# Mutating an antibody Fv against dynein light chain

The target is dynein light chain from Schistosomatidae.

Target sequence: MANGMAIDKSRAVIDKSDMLPEMEDDAVYVAANAMEKHNIDMHIASYIKHEFDRKYKPTWNCIVGKNFGSFIHHDRGGFVSFRLNGLNVLLFKLG

Starting Fv, numbered sequentially along its heavy and light chains: VH: QVQLVQSGGEVKKPGASVKVSCKASGYTFTAHLMSWVRQAPGQGLEWMGWILPYTGKTNYEQKFQGRVTMTTDTSTGTAYMELRSLTSDDTAVYYCARRHYYDTSSSGFSIKEVWGQGTTVTVSS VL: DIQLTQSPDSLAVSLGERATINCKSSQSLLDSVSGLNYLAWYQQKPGQPPKLLIYWASNRASGVPDRFSGSGSGTDFTLTISSLQAEDVAVYYCQQKFGYTYTFGGGTKVDIK

Structure prediction before any mutation:
């Protein structure tokens, strides 16, 4: 079920991050905007990924869902995992 | 049209505290990283700290640690900076600032930084 | 903490002439993941808050005239005003946003000669 009907931008929980503070803040901001505009997890992930490619150079990857495991490689400084509005967001750069 | 509107100037005695507010105006609320910067008369800009409104996470310049508390109320779009144990060295204009991203008509984007008008705090014996 | 050293402390430049301001960082401001240098330039006129001119070392902020340009990478950065105008009389600051503290340079006062 989509969580976009009641997005609360003030309740992000950072689970793990090696991003600079300004980039980490922007990841949450972009995700909040994505969730305001989209209800489907893949469309949310696509929005976030494309915004980060546009701002910080390709290539970014994003996974959005309620419950998933992950084990990935990422470029140093290019990783954040957080929860917002009942969704887990994994955003990382590799390549 | 987007503005950060700060609370009015204050005169304080040494040892007192001051709490400055900074409210976004002319917009739909956005909760982005907020910096606080001060400038003593005739001096340069001095960064005090930032707050991440989404998490409440803060980081303060070392000289202010233990004396400053930065908070936000995301429901009202207001940030606060409290500085305690004031001395005459704290006389300054205090600014809040945050950045704002916006799309250009060419499908690119640009950054604008919005600064409050400044709040003059005078600490006199 | 990352320290920023601006030079010169002040300069006087004839109208229409080029002004060059330098900022040197105690450590690299280049973020390898993004390829961006987290260095900004600000203009401040008396009685006003600072105005962002340049972000990420070389990108002009919205509404900033083309005569302002930023360059440099790593530890050495330059703000150039290609043709100084009367309204450009101000103090200019660099700021880094690479570390956890967002320190400013000491400022450079630009006047008309």
């Amino acid at each position: 079920m989509a969580n976009g009907m009641a997005i609360d931008k003030s309740r992000a929980v950072i689970d793990k991050s090696d991003m600079l503070p300004e980039m980490e803040d922007d990841a949450v901001y972009v995700a909040a905007n994505a969730m305001e505009k989209h209800n489907i997890d893949m469309h949310i992930a696509s929005y976030i990924k494309h915004e980060f490619d546009r701002k910080y150079k390709p290539t970014w990857n994003c996974i959005v869902g309620k419950n998933f495991g992950s084990f990935i490689h990422h470029d140093r400084g290019g990783f954040v995992s957080f929860r917002l509005n009942g969704l887990n967001v994994l955003l990382f750069k590799l390549g | 049209q987007v503005q950060l509107v700060q609370s009015g100037g204050e005169v304080k005695k040494p040892g007192a505290s001051v709490k400055v507010s900074c409210k976004a105006s002319g917009y739909t609320f956005t909760a982005h990283l907020m910096s606080w910067v001060r400038q003593a008369p005739g001096q340069g800009l001095e960064w005090m700290g930032w707050i991440l409104p989404y998490t409440g996470k803060t980081n303060y310049e070392q000289k202010f640690q233990g004396r400053v508390t930065m908070t936000t109320d995301t429901s009202t779009g207001t940030a606060y900076m409290e500085l305690r144990s004031l001395t005459s060295d704290d006389t300054a204009v205090y600014y809040c600032a945050r950045r704002h991203y916006y799309d250009t008509s060419s499908s690119g984007f640009s950054i604008k930084e919005v600064w409050g008008q400044g709040t003059t705090v005078t600490v006199s014996s | 903490d990352i320290q920023l050293t601006q030079s010169p402390d002040s300069l006087a430049v004839s109208l229409g002439e080029r002004a060059t301001i330098n900022c040197k960082s105690s450590q690299s401001l280049l973020d390898s993941v993004s390829g961006l240098n987290y260095l900004a330039w600000y203009q401040q006129k008396p009685g006003q808050p600072p105005k962002l001119l340049i972000y990420w070392a070389s990108n002009r902020a919205s509404g900033v005239p083309d005569r302002f340009s930023g360059s440099g990478s790593g530890t050495d950065f330059t703000l150039t005003i290609s043709s100084l105008q009367a309204e450009d009389v101000a103090v200019y600051y660099c700021q880094q946003k690479f570390g956890y503290t967002y320190t400013f340079g000491g400022g450079t006062k630009v006047d008309i000669k």

All structures here are computer models, and the effects on binding are predicted from them rather than measured.

## Trial 1: heavy L33F and T55M

What do larger side chains in CDR-H1 and CDR-H2 do?

Prediction: They are expected to weaken binding. The antibody shifts pose: heavy residue 33 leaves target Asp25 for Ala32, Asn33 and Glu36, while heavy residue 55 leaves target Ala12 and Ile14 for Asp25. The starting design remains the template, the best so far.

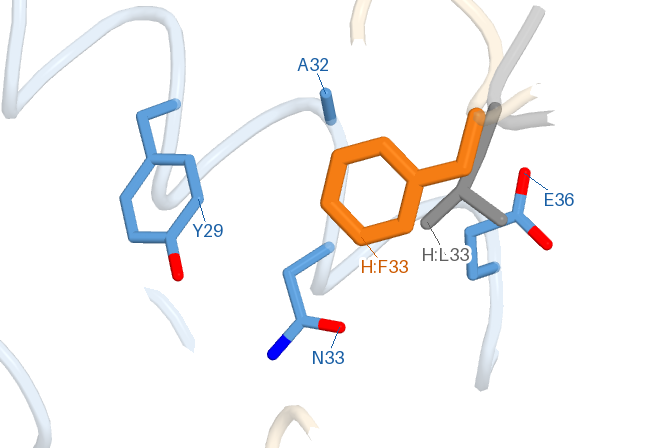
Heavy L33F near target Ala32 and Glu36, with the old binder overlaid on the new pose (old side chain gray, new orange, target blue). Dashes in these pictures mark polar contacts in a single prediction; a bond that most other predictions lack is treated as absent in the text.

## Trial 2: light D31Y

How does tyrosine compare with aspartate in CDR-L1?

Prediction: Modelled binding is about unchanged. Light Asp31 touches target Leu20; tyrosine also reaches Met23 and Gly77 and hydrogen-bonds to the Leu20 and Gly77 backbones. Losses elsewhere, including light Lys97's salt bridge to target Glu22, may offset this. The template stays.

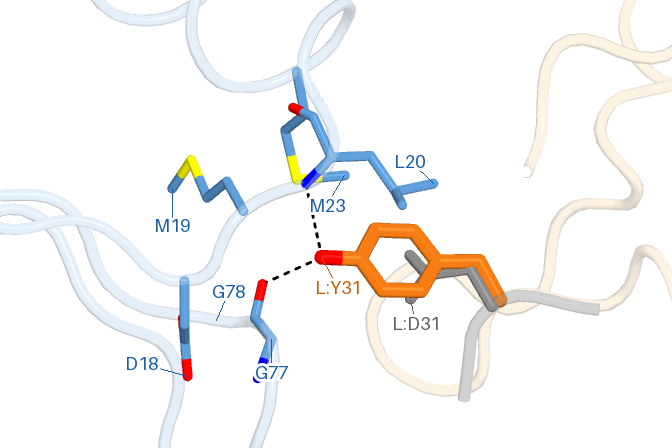
Light D31Y beside target Leu20, Met23 and Gly77.

## Trial 3: heavy A31G

Does removing a CDR-H1 methyl group matter?

Prediction: Little change in binding is expected. The alanine has no steady contact, and glycine only grazes target Asp25 and Tyr29, so the methyl seems dispensable. The mutation is not kept.

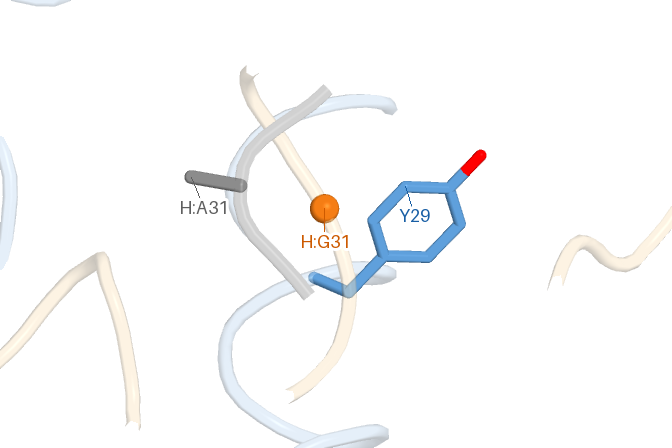
Heavy A31G near target Tyr29.

## Trial 4: light D31Y and L36N

What if that tyrosine comes with a nearby asparagine?

Prediction: The pair is predicted to strengthen binding and enters the template. Light Tyr31 repeats its earlier contacts, while light Asn36 gives up leucine's packing against target Tyr56. Since D31Y alone is neutral, L36N appears to contribute, by itself or with the tyrosine, though the contacts do not show how.

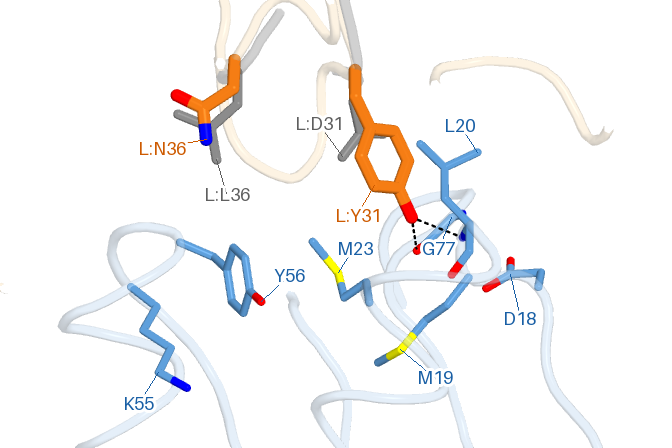
Light D31Y and L36N with target Leu20, Tyr56 and Gly77.

## Trial 5: heavy F109Y and light V33M

What follows from a CDR-H3 hydroxyl and a longer CDR-L1 side chain?

Prediction: Computed binding weakens greatly, and both are discarded. Heavy residue 109 still lies against target Arg54 and Lys55. Light Met33 moves toward target Asp75 and Arg76, losing valine's contacts with Met23 and Trp60 and its backbone hydrogen bond to Lys93. Methionine may be too long here, although neither mutation is tested alone.

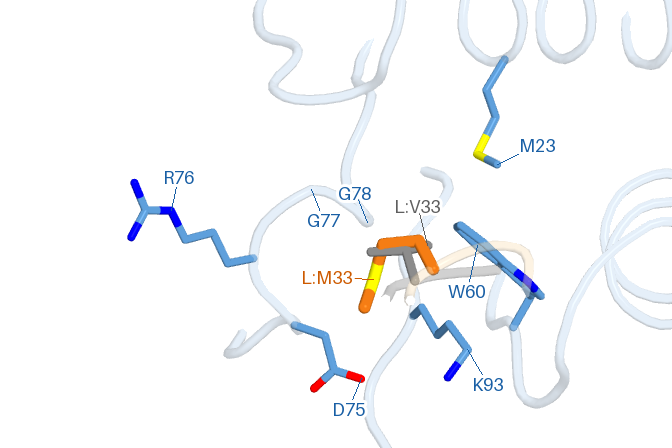
Light V33M among target Met23, Trp60, Arg76 and Lys93.

## Trial 6: heavy R99S and light Y31F

What happens without a CDR-H3 charge and a CDR-L1 hydroxyl?

Prediction: Binding is predicted to weaken, so the template stands. Heavy Ser99 replaces a salt bridge to target Glu22 with a hydrogen bond. Light Phe31 preserves the ring's packing but cannot hydrogen-bond to the backbones of target Leu20 and Gly77. Either loss could be responsible.

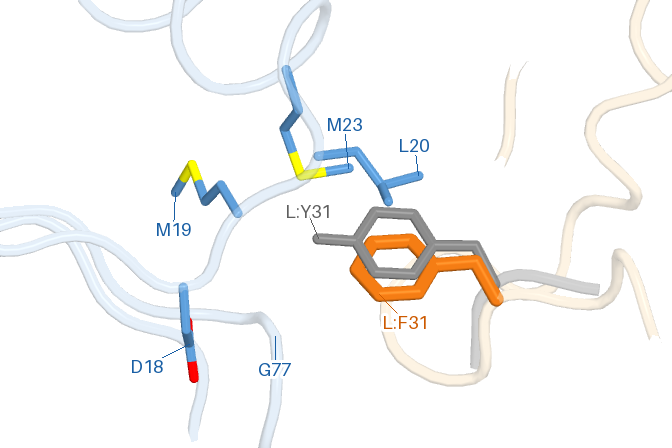
Light Y31F beside target Leu20, Met23 and Gly77.

## Trial 7: light Y31F and V33Y

How does CDR-L1 fare with two aromatic substitutions?

Prediction: They are expected to weaken binding sharply and are dropped. No reliable pose emerges, so the new contacts are uncertain. Tyrosine might crowd the space light Val33 occupies beside target Met23 and Trp60, but light residue 31 also loses its hydroxyl.

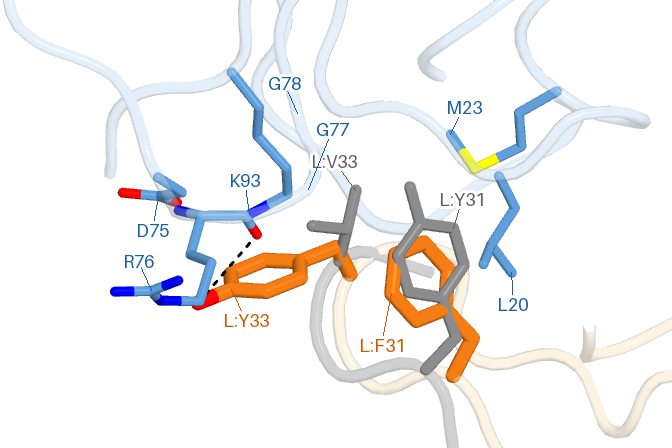
Light Y31F and V33Y with target Leu20, Gly77 and Lys93.

## Trial 8: light F98Q and Y102G

What is the effect of removing two CDR-L3 rings?

Prediction: Modelled binding weakens, leaving the template as it is. Light Phe98 rests on target Leu20, which glutamine hardly reaches, and glycine removes light Tyr102's marginal contact with target Pro21 and Glu22. Reduced hydrophobic cover is a plausible cause.

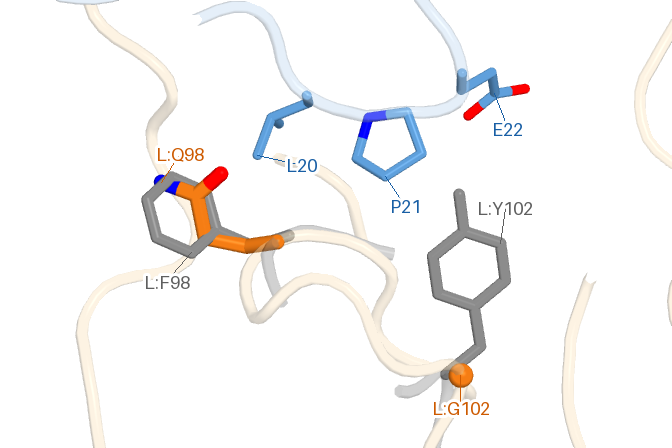
Light F98Q and Y102G near target Leu20, Pro21 and Glu22.

## Trial 9: heavy L52S

How does a small polar residue compare with leucine in CDR-H2?

Prediction: Serine is predicted to strengthen binding and is carried forward. Leucine merely sits against target Asp25, whereas serine hydrogen-bonds to it, probably a better match for a carboxylate. Heavy His32 and Tyr101 also gain contacts with target Asp26.

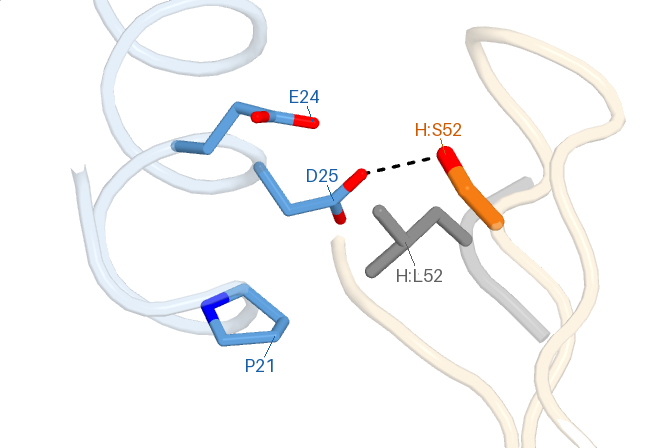
Heavy L52S near target Pro21, Glu24 and Asp25.

## Trial 10: light Y31D and F98Y

What if aspartate returns to CDR-L1 while CDR-L3 gains a hydroxyl?

Prediction: This is expected to weaken binding and is set aside. Light residue 98 still touches target Leu20. Light Asp31 lacks tyrosine's hydrogen bonds and its packing with target Met23 and Gly77, and light Lys97 loses its salt bridge to target Glu22. The reversion looks the likelier cause but is not isolated.

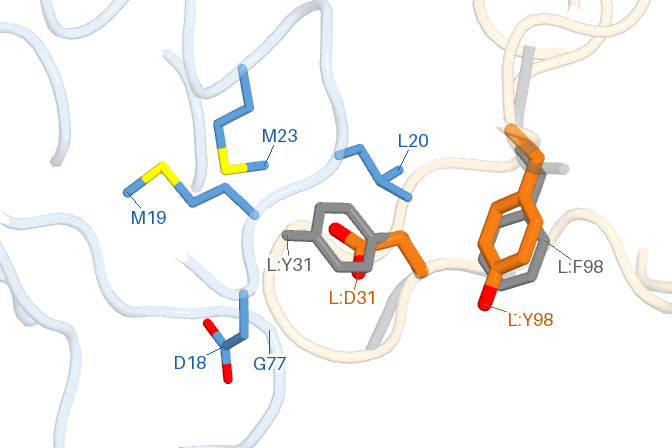
Light Y31D and F98Y with target Leu20, Met23 and Gly77.

## Trial 11: heavy L33W

What does tryptophan do in CDR-H1?

Prediction: Computed binding stays about level, and leucine is retained. Tryptophan adds contact with target Glu22 and a hydrogen bond to Asp25. However, heavy Ser52 loses its own bond to that aspartate and heavy Trp50 leaves target Pro21, so gains and losses may cancel.

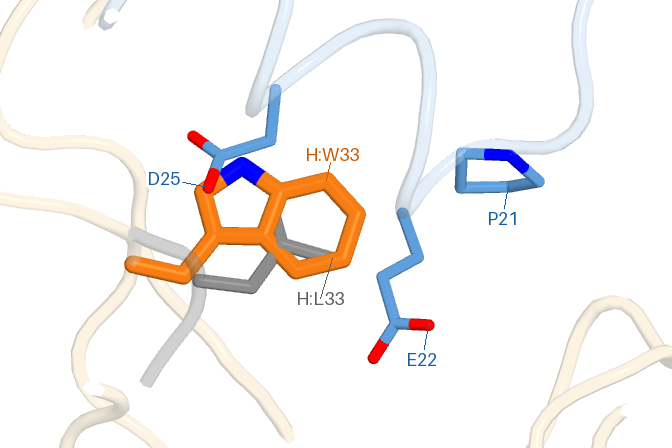
Heavy L33W beside target Pro21, Glu22 and Asp25.

## Trial 12: light Y38F

Does this CDR-L1 hydroxyl make a difference?

Prediction: Removing it is predicted to weaken binding, so tyrosine stays. Both rings lie against target Leu20. The single mutation points to a role for the hydroxyl, but the contacts do not explain it.

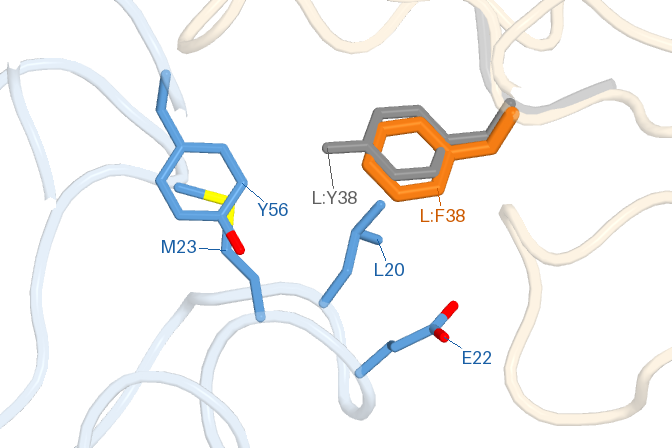
Light Y38F among target Leu20, Glu22, Met23 and Tyr56.

## Trial 13: heavy Y101L and light Y38F

What if a CDR-H3 leucine accompanies that phenylalanine?

Prediction: Modelled binding again weakens, and neither is kept. Heavy Leu101 still touches target Lys55 but loses tyrosine's contact with Asp26 and hydrogen bond to Tyr56. Light Phe38 adds contact with target Met23. Because Y38F is unfavorable alone, leucine's share is unclear.

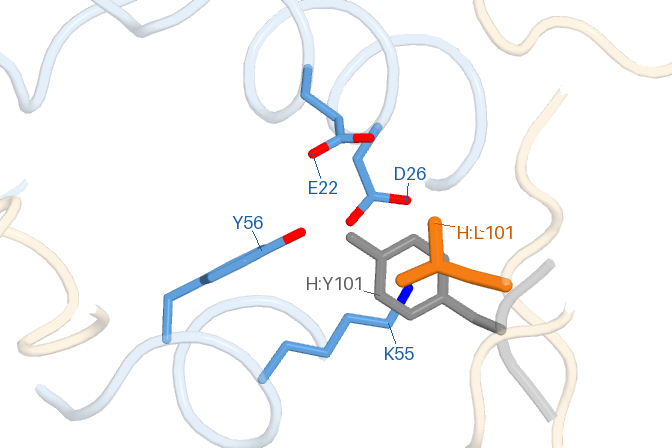
Heavy Y101L near target Asp26, Lys55 and Tyr56.

## Trial 14: heavy T55S and R99S

How do serines fare in CDR-H2 and CDR-H3?

Prediction: Binding is expected to stay much the same, and the template holds. Heavy Ser55 only brushes target Ala12 and Ile14, where threonine packs, and heavy Ser99 forfeits the salt bridge to target Glu22. The contacts do not explain this tolerance, which hints that Y31F carries the cost in trial 6.

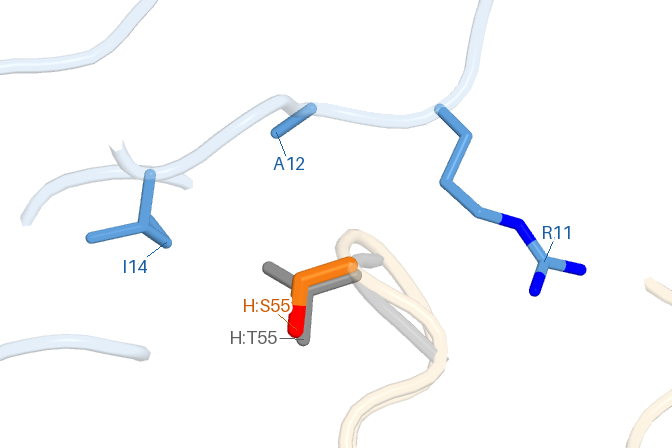
Heavy T55S beside target Arg11, Ala12 and Ile14.

## Trial 15: heavy G56L and R99K

What comes of adding a CDR-H2 side chain and exchanging basic residues in CDR-H3?

Prediction: Together they are predicted to strengthen binding, and both join the template. Heavy Leu56 packs against target Arg11, which glycine scarcely reaches, while heavy Lys99 preserves the salt bridge to target Glu22. Light Tyr38 and Tyr102 also engage that glutamate, perhaps because lysine leaves more room. Heavy His32 replaces heavy Ser52 in hydrogen-bonding to target Asp25. Neither mutation can be credited alone.

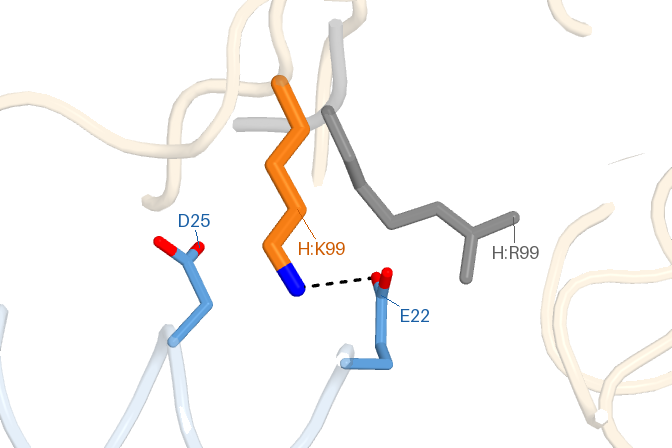
Heavy R99K near target Glu22 and Asp25.

## Trial 16: heavy L33I

Does moving a side-chain branch in CDR-H1 matter?

Prediction: Computed binding is essentially unaffected, and the template keeps leucine. Both residues touch target Asp25 and hydrogen-bond to it through their backbone, which may explain the tolerance.

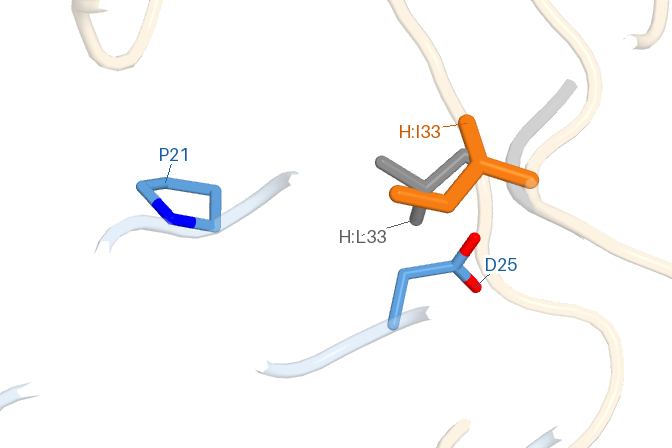
Heavy L33I beside target Pro21 and Asp25.

## Light D31Y and L36N with heavy L52S, G56L and R99K

The best design comes from trial 15. Its five mutations are predicted to strengthen binding greatly over the start, and its interface is modelled with confidence.

Final sequence: VH: QVQLVQSGGEVKKPGASVKVSCKASGYTFTAHLMSWVRQAPGQGLEWMGWISPYTLKTNYEQKFQGRVTMTTDTSTGTAYMELRSLTSDDTAVYYCARKHYYDTSSSGFSIKEVWGQGTTVTVSS VL: DIQLTQSPDSLAVSLGERATINCKSSQSLLYSVSGNNYLAWYQQKPGQPPKLLIYWASNRASGVPDRFSGSGSGTDFTLTISSLQAEDVAVYYCQQKFGYTYTFGGGTKVDIK

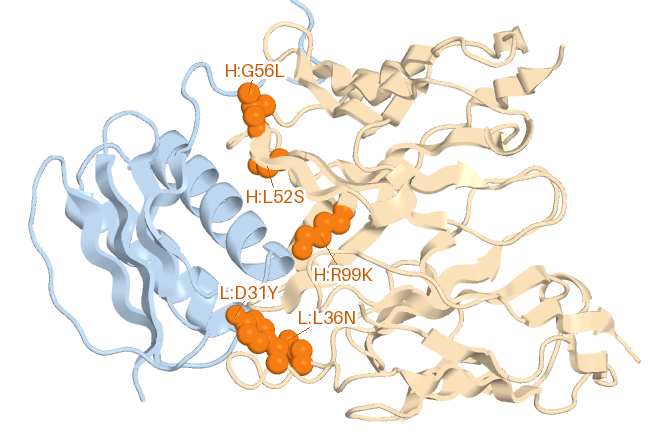
The final complex, with the target pale blue, the binder pale orange and the mutated side chains as orange spheres.

## What this target wants from a binder

Along the target's acidic helix, the predictions favor polar partners: heavy Lys99 and light Tyr102 for target Glu22, heavy Lys57 for target Glu24, and heavy His32 and Ser52 near target Asp25. The charge at heavy 99 appears negotiable. Nearby, heavy Tyr54 pairs backbones with target Ala12, and heavy Leu56 covers target Arg11. Heavy Asp103 supplies the opposite charge for target Arg54, while heavy Tyr101 and Phe109 lie against target Lys55.

Around target Leu20, the predictions favor aromatic residues at light 31, 38 and 98, with hydroxyls at 38 and probably 31. They also favor compact valine at light 33 and, alongside light Tyr31, asparagine at light 36.

The models argue against stripping those rings or hydroxyls and against enlarging light Val33, though much of that evidence comes from paired mutations. Heavy 33 accepts leucine, isoleucine or tryptophan, each keeping the backbone bond to target Asp25, but phenylalanine there together with heavy Met55 shifts the pose and is predicted to weaken binding.